# Fitting a nanobody to an acidic helix and its nonpolar neighbours

How does one protein grip a surface that is part charged and part greasy? This site, on a sequence from Amycolatopsis methylmalonyl-CoA mutase, set a helix rich in carboxylates beside nonpolar side chains and a loop. Burying those acids means replacing the water around them with something they can tolerate.

The target was: MNREVTRVVLAVMGDGDVERATAFARVLRDAGAEVIFTGVLATVADVLATVDQEDPRALVVTGVGEEDIVEFGVPLFVFGEPSQPVARDGAVVLGTDWDEAAEAVLSARFHTAEAPPDRAR

Our starting nanobody was: QVQLVESGGGLVQPGGSLRLSCAASGIISSILVMGWYRQAPGKQRELVARSLLSGRTNYADSVKGRFTISRDNDKSTVYLQMNSLKPEDTAVYYCNILTFSFKPGELYRSWGQGTQVTVSS

Here is the predicted structure of the unmutated complex.
């Protein structure tokens, strides 16, 4: 049983927790993802450039604020508790159960943000 | 949004078997996690078994080798086969799911109302 490898970019911005992000990268890899861990990136433009270059199935970010959430062109996951508790359109805030969080990220190819949910039978 | 229908609980002798079922409705996207938790009187709710969409499973140590979780993604149904039941397995068993909501960027967790399993002479 072979599965296509899900490529994931994991980026830390600003004062995000690199140690926790590194640990989560390991969880993602153990779950079968190909993880491109950027380390700390200074700007959203650097994240966009990395996504364009790597063509991942999903982007996981940490250390982001409200103004850092832009269209990245791929499914977006926010790792760690954001300073704002309000959910953001187009971004999935991951919880603290890392096996379930990894499952959400790996399942990004099944998620379509444009399809009306109740009509996709 | 999501409705869970549990069945299969009851009274059984030690060493007996039961099969729990939980059918989810109202879901329009892949269910990431389907599982069972249990709560005995005076104790905290604990994970019994869960099945991840990827095919990964987790079991509580106390049930390994005796309980088997399975899921039918086409029917959005999870099963728990419980063999070699012991009095210590007496609890209310709760179905639980995690899925993408119909709103982009949200994860949705839903709980069943619970089904009683009693293992007694």
């Amino acid at each position: 049983m072979n599965r296509e490898v899900t490529r994931v970019v994991l980026a830390v911005m600003g004062d995000g927790d690199v140690e926790r992000a590194t640990a989560f990268a390991r969880v993602l890899r153990d779950a079968g993802a190909e993880v491109i861990f950027t380390g700390v990136l200074a700007t959203v433009a650097d994240v966009l450039a990395t996504v364009d270059q790597e063509d991942p199935r999903a982007l996981v970010v940490t250390g982001v604020g409200e103004e850092d959430i832009v269209e990245f062109g791929v499914p977006l996951f926010v790792f760690g508790e954001p300073s704002q508790p309000v959910a953001r359109d187009g971004a999935v805030v991951l919880g603290t159960d890392w096996d379930e969080a990894a499952e959400a990220v790996l399942s990004a190819r099944f998620h379509t943000a444009e399809a009306p949910p109740d009509r996709a039978r | 949004q999501v409705q869970l229908v549990e069945s299969g609980g009851g009274l059984v002798q030690p060493g007996g078997s039961l099969r729990l079922s939980c059918a989810a409705s109202g879901i329009i996207s892949s269910i990431l996690v389907m599982g069972w938790y249990r709560q005995a009187p005076g104790k905290q709710r604990e994970l019994v078994a869960r099945s991840l969409l990827s095919g990964r499973t987790n079991y509580a140590d106390s049930v390994k080798g005796r309980f088997t979780i399975s899921r039918d993604n086409d029917k959005s149904t999870v099963y728990l086969q419980m063999n070699s039941l012991k009095p210590e397995d007496t609890a209310v068993y709760y179905c639980n799911i995690l899925t993408f909501s119909f709103k982009p960027g949200e994860l949705y967790r839903s709980w069943g109302q619970g089904t009683q399993v009693t293992v007694s002479s």

Every structure and binding outcome here came from computation, and none was measured. Numbering runs sequentially along each chain, without an antibody scheme. Edited residues always belong to the binder, and the residues they touch belong to the target.

## 1. F102→V and R109→Q

We began in CDR3, where F102 had no steady contact and R109 formed a salt bridge with the target's E100. Given F102→V and R109→Q, the binder was predicted to bind far worse. No reliable complex emerged. Glutamine cannot replace arginine's charge, which may explain the loss, although the edits were not separated.

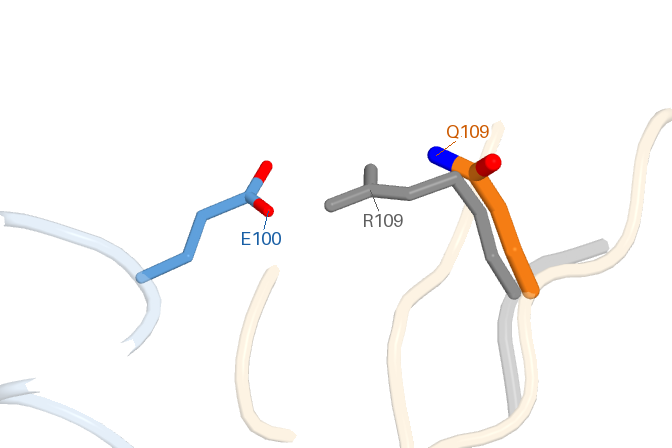
R109→Q is shown by the target's E100, with the old side chain gray, the new one orange and target residues blue. The close-ups each come from a single predicted structure, whose polar contacts are dashed; the text follows the consensus of the predictions, so the two can differ.

## 2. S54→W and F100→H

S54, in CDR2, hydrogen-bonded to the target's E103, while F100, in CDR3, lay against F77, A104 and H111. With S54→W and F100→H in place, the binder was expected to fall far short of the running best. Its placement was uncertain. Tryptophan may have crowded the helix, or histidine may have been too polar for that patch.

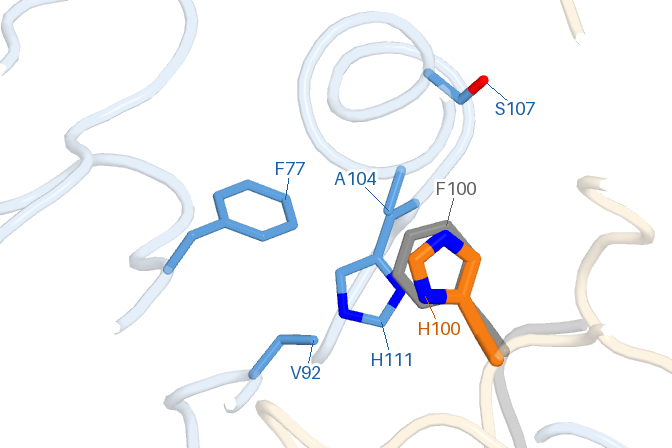
F100→H, laid onto the earlier design's pose, is shown with the target's F77, V92, A104, S107 and H111.

## 3. I28→W and L52→F

I28, in CDR1, grazed the target's P117, and L52, in CDR2, rested on E103. The I28→W, L52→F candidate behaved as an improved binder in the model and became the running best. W28 met P116, and F52 spread across D99, E100 and E103. The binder's F100 also reached F110. A broad ring can cover the carbon portions of acidic side chains, though either edit could have supplied the gain.

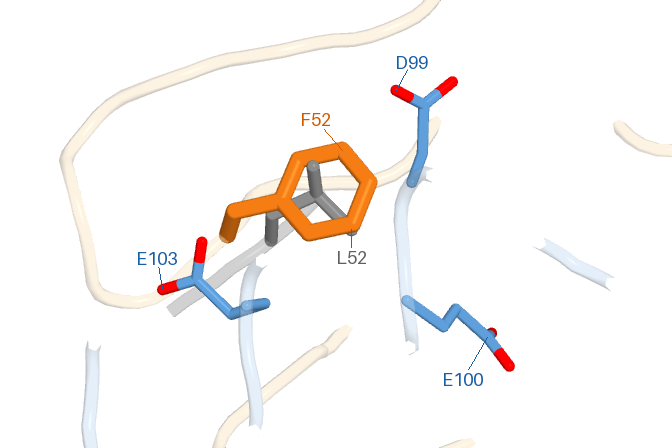
L52→F is shown with the target's D99, E100 and E103.

## 4. S54→R and F102→R

S54 still hydrogen-bonded to the target's E103, and F102 now leaned on A115 and R119. The S54→R, F102→R candidate showed improved predicted binding, and both edits were carried forward.

In a shifted pose, R54 kept the backbone hydrogen bond to E103, lay along E103 and L106, and hydrogen-bonded to the backbone of A31. R102 met P117, while the binder's R56 lost its salt bridge with E103. Arginine's reach and the added positive charge plausibly suited this acidic target, but the credit could not be divided.

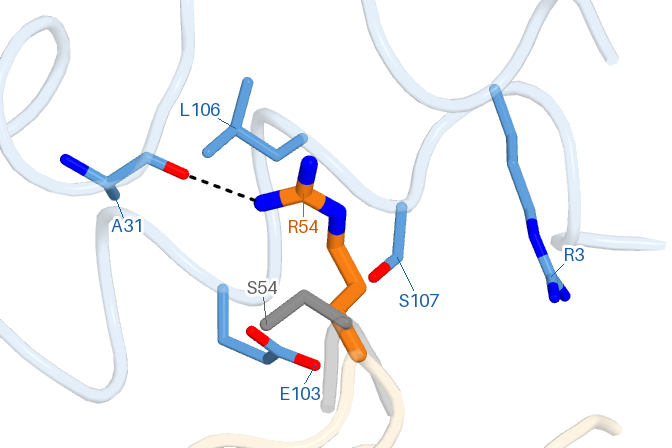
S54→R is shown with the target's R3, A31, E103, L106 and S107.

## 5. R50→W and R102→Y

R50, in CDR2, made salt bridges with the target's D97, D99 and E100, and R102 touched P117. Should the binder carry R50→W and R102→Y, its computed affinity would fall steeply. No convincing pose was found. Position 102 had accommodated an aromatic ring before, so suspicion fell mainly on removing the charge that faced the acid cluster.

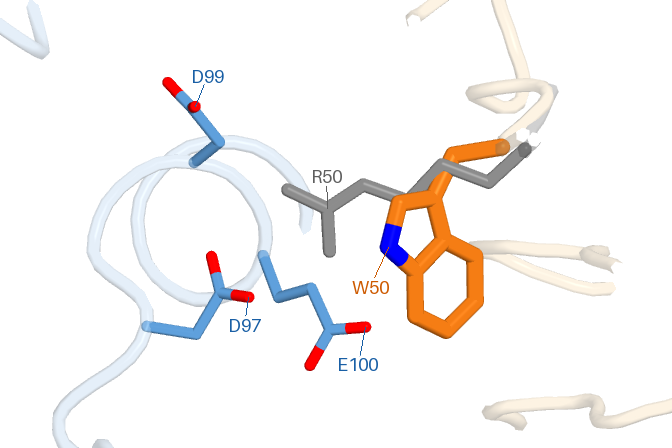
R50→W, laid onto the earlier design's pose, is shown with the target's D97, D99 and E100.

## 6. F52→N and R102→W

F52 covered the target's D99, E100 and E103, while R102 sat against P117. Relative to the running best, F52→N and R102→W made the modelled interaction much weaker. The binder could not be placed with confidence. Small, polar asparagine probably gave up the ring's coverage, though tryptophan may have contributed.

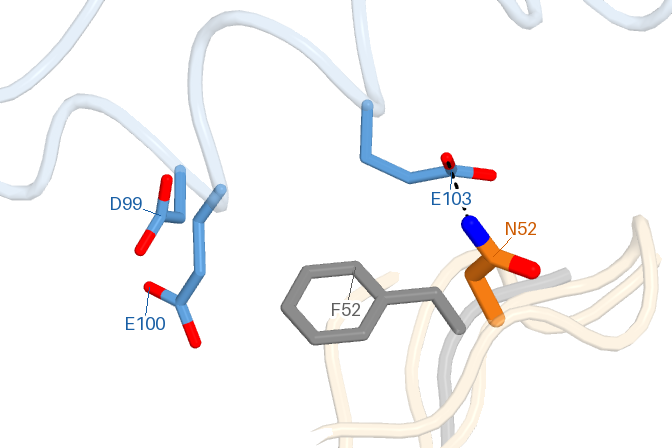
F52→N is shown with the target's D99, E100 and E103.

## 7. S30→R

S30, in CDR1, only brushed the target's F110. Given S30→R, the binder was predicted to bind better, and this candidate became the running best. R30 settled against F110, and the binder's P104 gained contacts with the loop residues A87 and R88. Arginine probably helped because its long chain and flat, charged tip can lie against an aromatic ring that serine hardly reached.

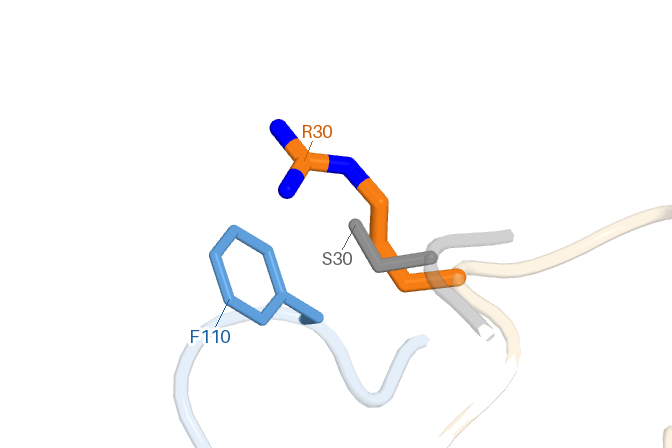
S30→R is shown with the target's F110.

## 8. F52→Y and G105→M

F52 lay over the acidic helix, and G105, in CDR3, made backbone-to-backbone hydrogen bonds with the target's A91 and V93. With F52→Y and G105→M in place, the binder was expected to underperform the running best by a wide margin.

The pose moved. Y52 kept the same partners, but M105 only skimmed A91 and V92, without the hydrogen bonds, and the binder's R50 lost its bridge to D99. Having no side chain, glycine may have let the backbones approach closely, although tyrosine was not cleared of blame.

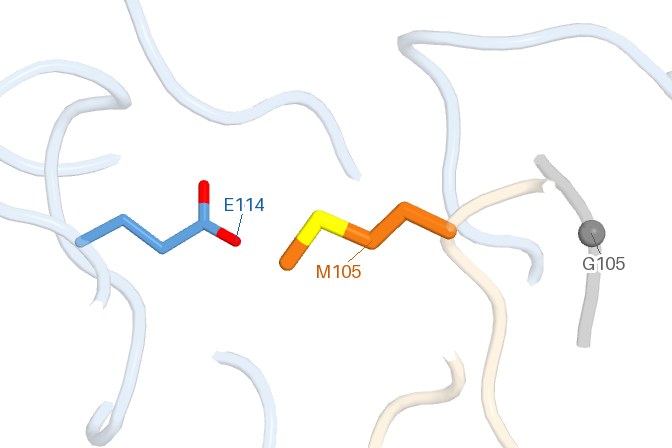
G105→M is shown with the target's E114, with the old binder laid onto the new pose.

## 9. R54→F

R54 lay along the target's E103 and L106 and hydrogen-bonded to E103 and A31. Variant R54→F behaved as a severely compromised binder in the prediction.

F54 kept the backbone bond to E103 and touched L106 and S107, but the A31 bond vanished. As the pose shifted, the binder's R56 regained its bridge to E103, while P104 and G105 lost loop contacts. This lone edit suggested that arginine's charged, hydrogen-bonding tip supplied something nonpolar bulk could not.

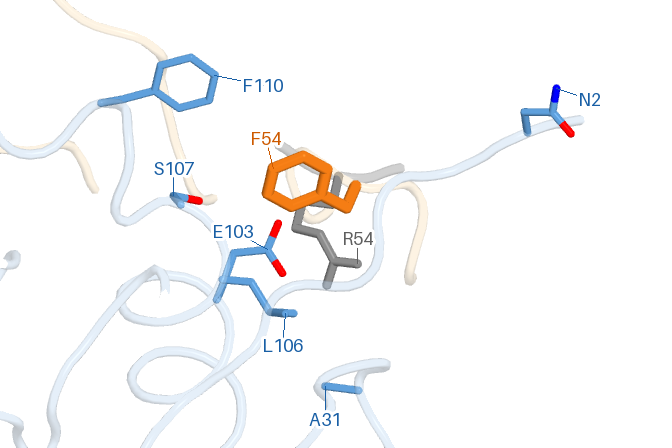
R54→F is shown with the target's N2, A31, E103, L106, S107 and F110.

## 10. L32→K and R54→K

L32, in CDR1, rested on the target's A104, and R54 linked the helix to A31. The L32→K, R54→K candidate showed sharply reduced binding in the model, with no dependable pose. Lysine at 32 may have buried a charge against alanine, while at 54 it kept the charge but lacked arginine's reach and bonding geometry. Either could have mattered.

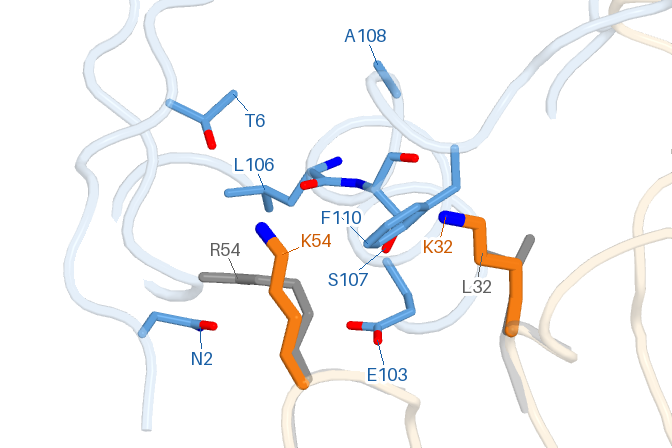
R54→K and L32→K, laid onto the earlier design's pose, are shown with the target's N2, T6, E103, L106, S107, A108 and F110.

## 11. F52→D and L53→W

F52 faced the acids, while its neighbour L53 touched the target's F110 and hydrogen-bonded to E103 through its backbone. Should the binder carry F52→D and L53→W, its predicted affinity would drop greatly. The complex was left unresolved. Aspartate would probably be repelled by D99, E100 and E103, and tryptophan may have added crowding.

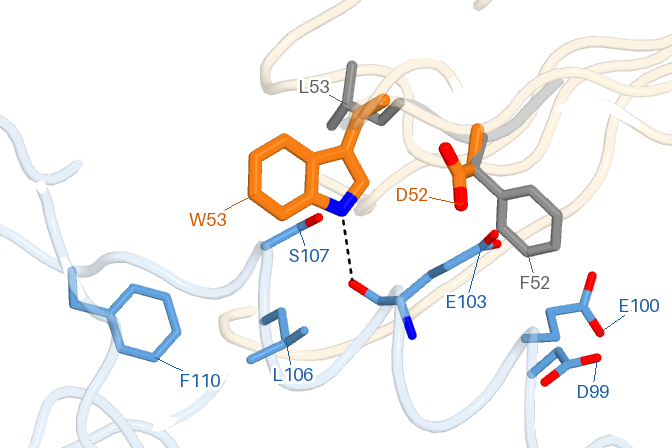
L53→W and F52→D are shown with the target's D99, E100, E103, L106, S107 and F110.

## 12. S101→N

S101, in CDR3, made only glancing contact with the target's H111. Relative to the running best, S101→N left the modelled interaction about as strong, and it was not kept. N101 was just as peripheral, so one small polar residue apparently served as well as another.

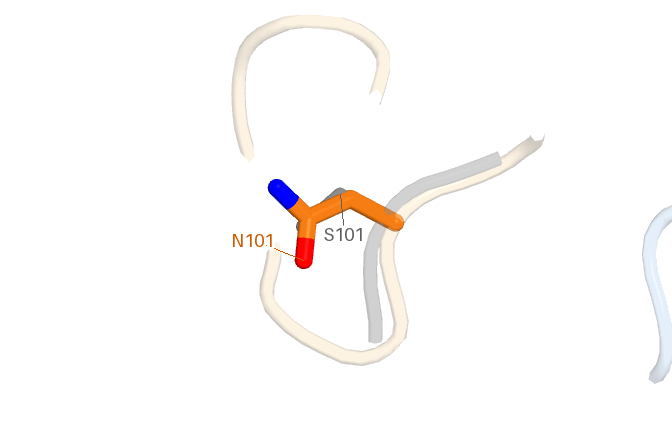
S101→N is shown, with no target residue near enough to be drawn.

## 13. L53→V

L53 offered its side chain to the target's F110 and its backbone to E103. Given L53→V, the binder was predicted to bind about the same, and leucine stayed. V53 preserved both interactions and also nestled against E103, while the binder's P104 lost touch with D89. A shorter aliphatic side chain seemed sufficient.

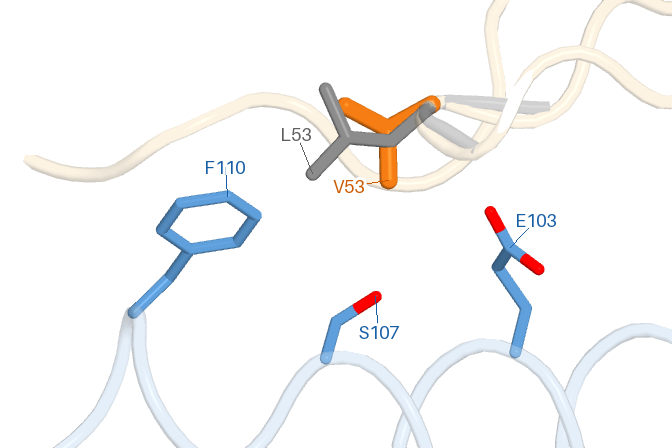
L53→V is shown with the target's E103, S107 and F110.

## 14. R50→K and F100→M

R50 bridged to the target's D97, D99 and E100, and F100 by now sat among F77, V92, A104, S107, F110 and H111. With R50→K and F100→M in place, the binder was computed to lag far behind the running best. K50 lost D99, and M100 retained only A104. Each edit conserved broad chemistry, but the flat, wide shapes of the original side chains probably mattered too.

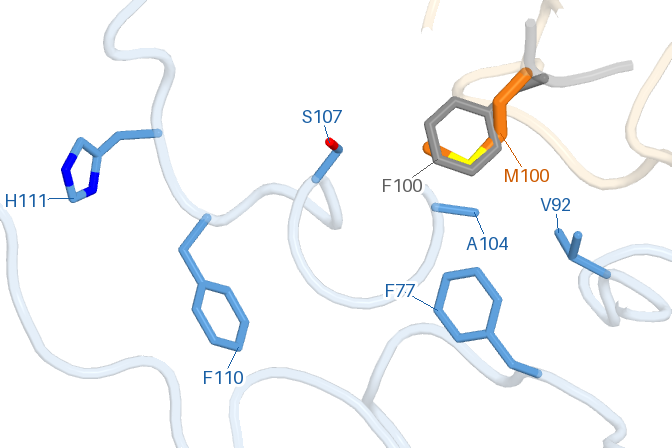
F100→M is shown with the target's F77, V92, A104, S107, F110 and H111.

## 15. F100→V and E106→D

F100 filled that same pocket, while E106, also in CDR3, scarcely reached the target's V93. The F100→V, E106→D candidate behaved as a much poorer binder in the model. The pose shifted, V100 touched only V92, and D106 stayed marginal near A91 and V93. An underfilled pocket was the likelier cause, though the edits came together.

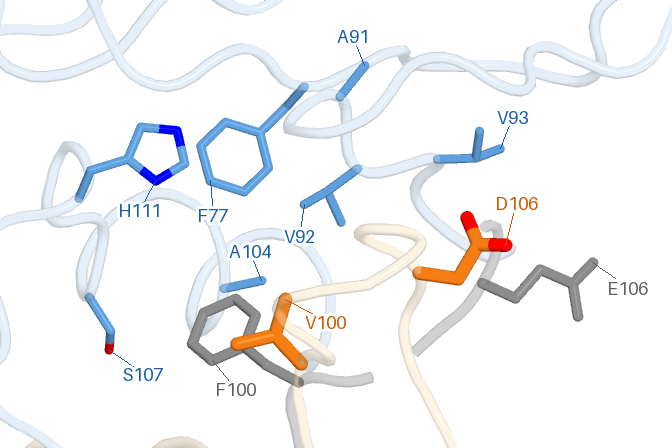
F100→V and E106→D are shown with the target's F77, A91, V92, V93, A104, S107 and H111.

## 16. P104→K and G105→S

P104 lay against the target's A87, R88 and D89, and G105 paired with the backbone of A91 and V93. The P104→K, G105→S candidate showed reduced predicted binding and was set aside. K104 met A113 instead, and S105 made only faint loop contacts, without the backbone bonds. Proline's rigidity and glycine's freedom may together have shaped CDR3 to fit this loop.

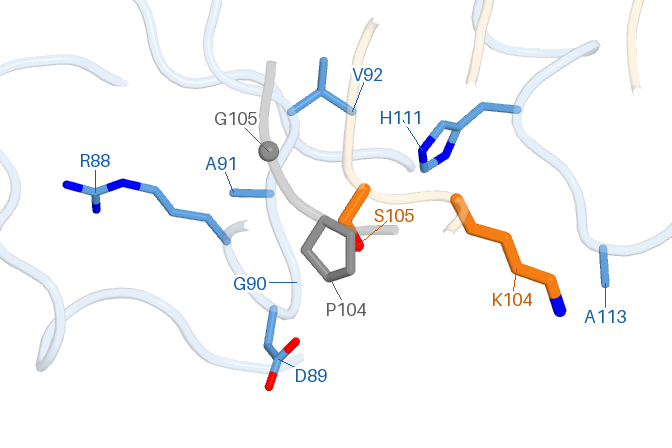
P104→K and G105→S are shown with the target's R88, D89, G90, A91, V92, H111 and A113, with the old binder laid onto the new pose.

## What this target wants

The best design overall was candidate 7, carrying I28→W, S30→R, L52→F, S54→R and F102→R. It was predicted to bind far better than the start, with a confidently modelled interface.

Its sequence was: QVQLVESGGGLVQPGGSLRLSCAASGIWSRILVMGWYRQAPGKQRELVARSFLRGRTNYADSVKGRFTISRDNDKSTVYLQMNSLKPEDTAVYYCNILTFSRKPGELYRSWGQGTQVTVSS

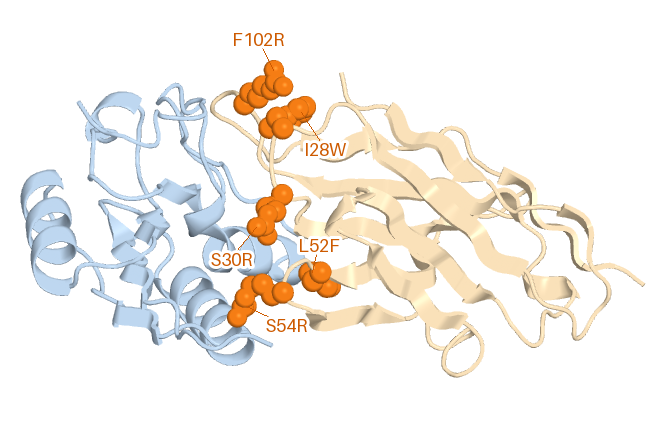
The whole final complex is shown with the target pale blue, the binder pale orange and the side chains that differ from the start as orange spheres.

The predictions favored positive charge facing the target's D97, D99 and E100, supplied by the binder's R50, R56 and R109, with F52 covering the helix beside them. They favored arginine at binder position 54, reaching the target's A31, and at 30, against F110. These two had the clearest support, since each was tested alone.

On the nonpolar side, they favored the binder's F100 in the pocket by the target's F77 and V92, L32 and L107 against A104, and P104 and G105 along the loop. Binder position 53 accepted leucine or valine, and 101 accepted serine or asparagine. W28 and R102 made no firm contacts in the final model, so their value remained uncertain.

Mostly on the evidence of paired edits, the predictions argued against removing the binder's arginines from the acids, putting a small polar or acidic residue at 52, replacing the phenylalanine at 100, or adding a side chain at 105.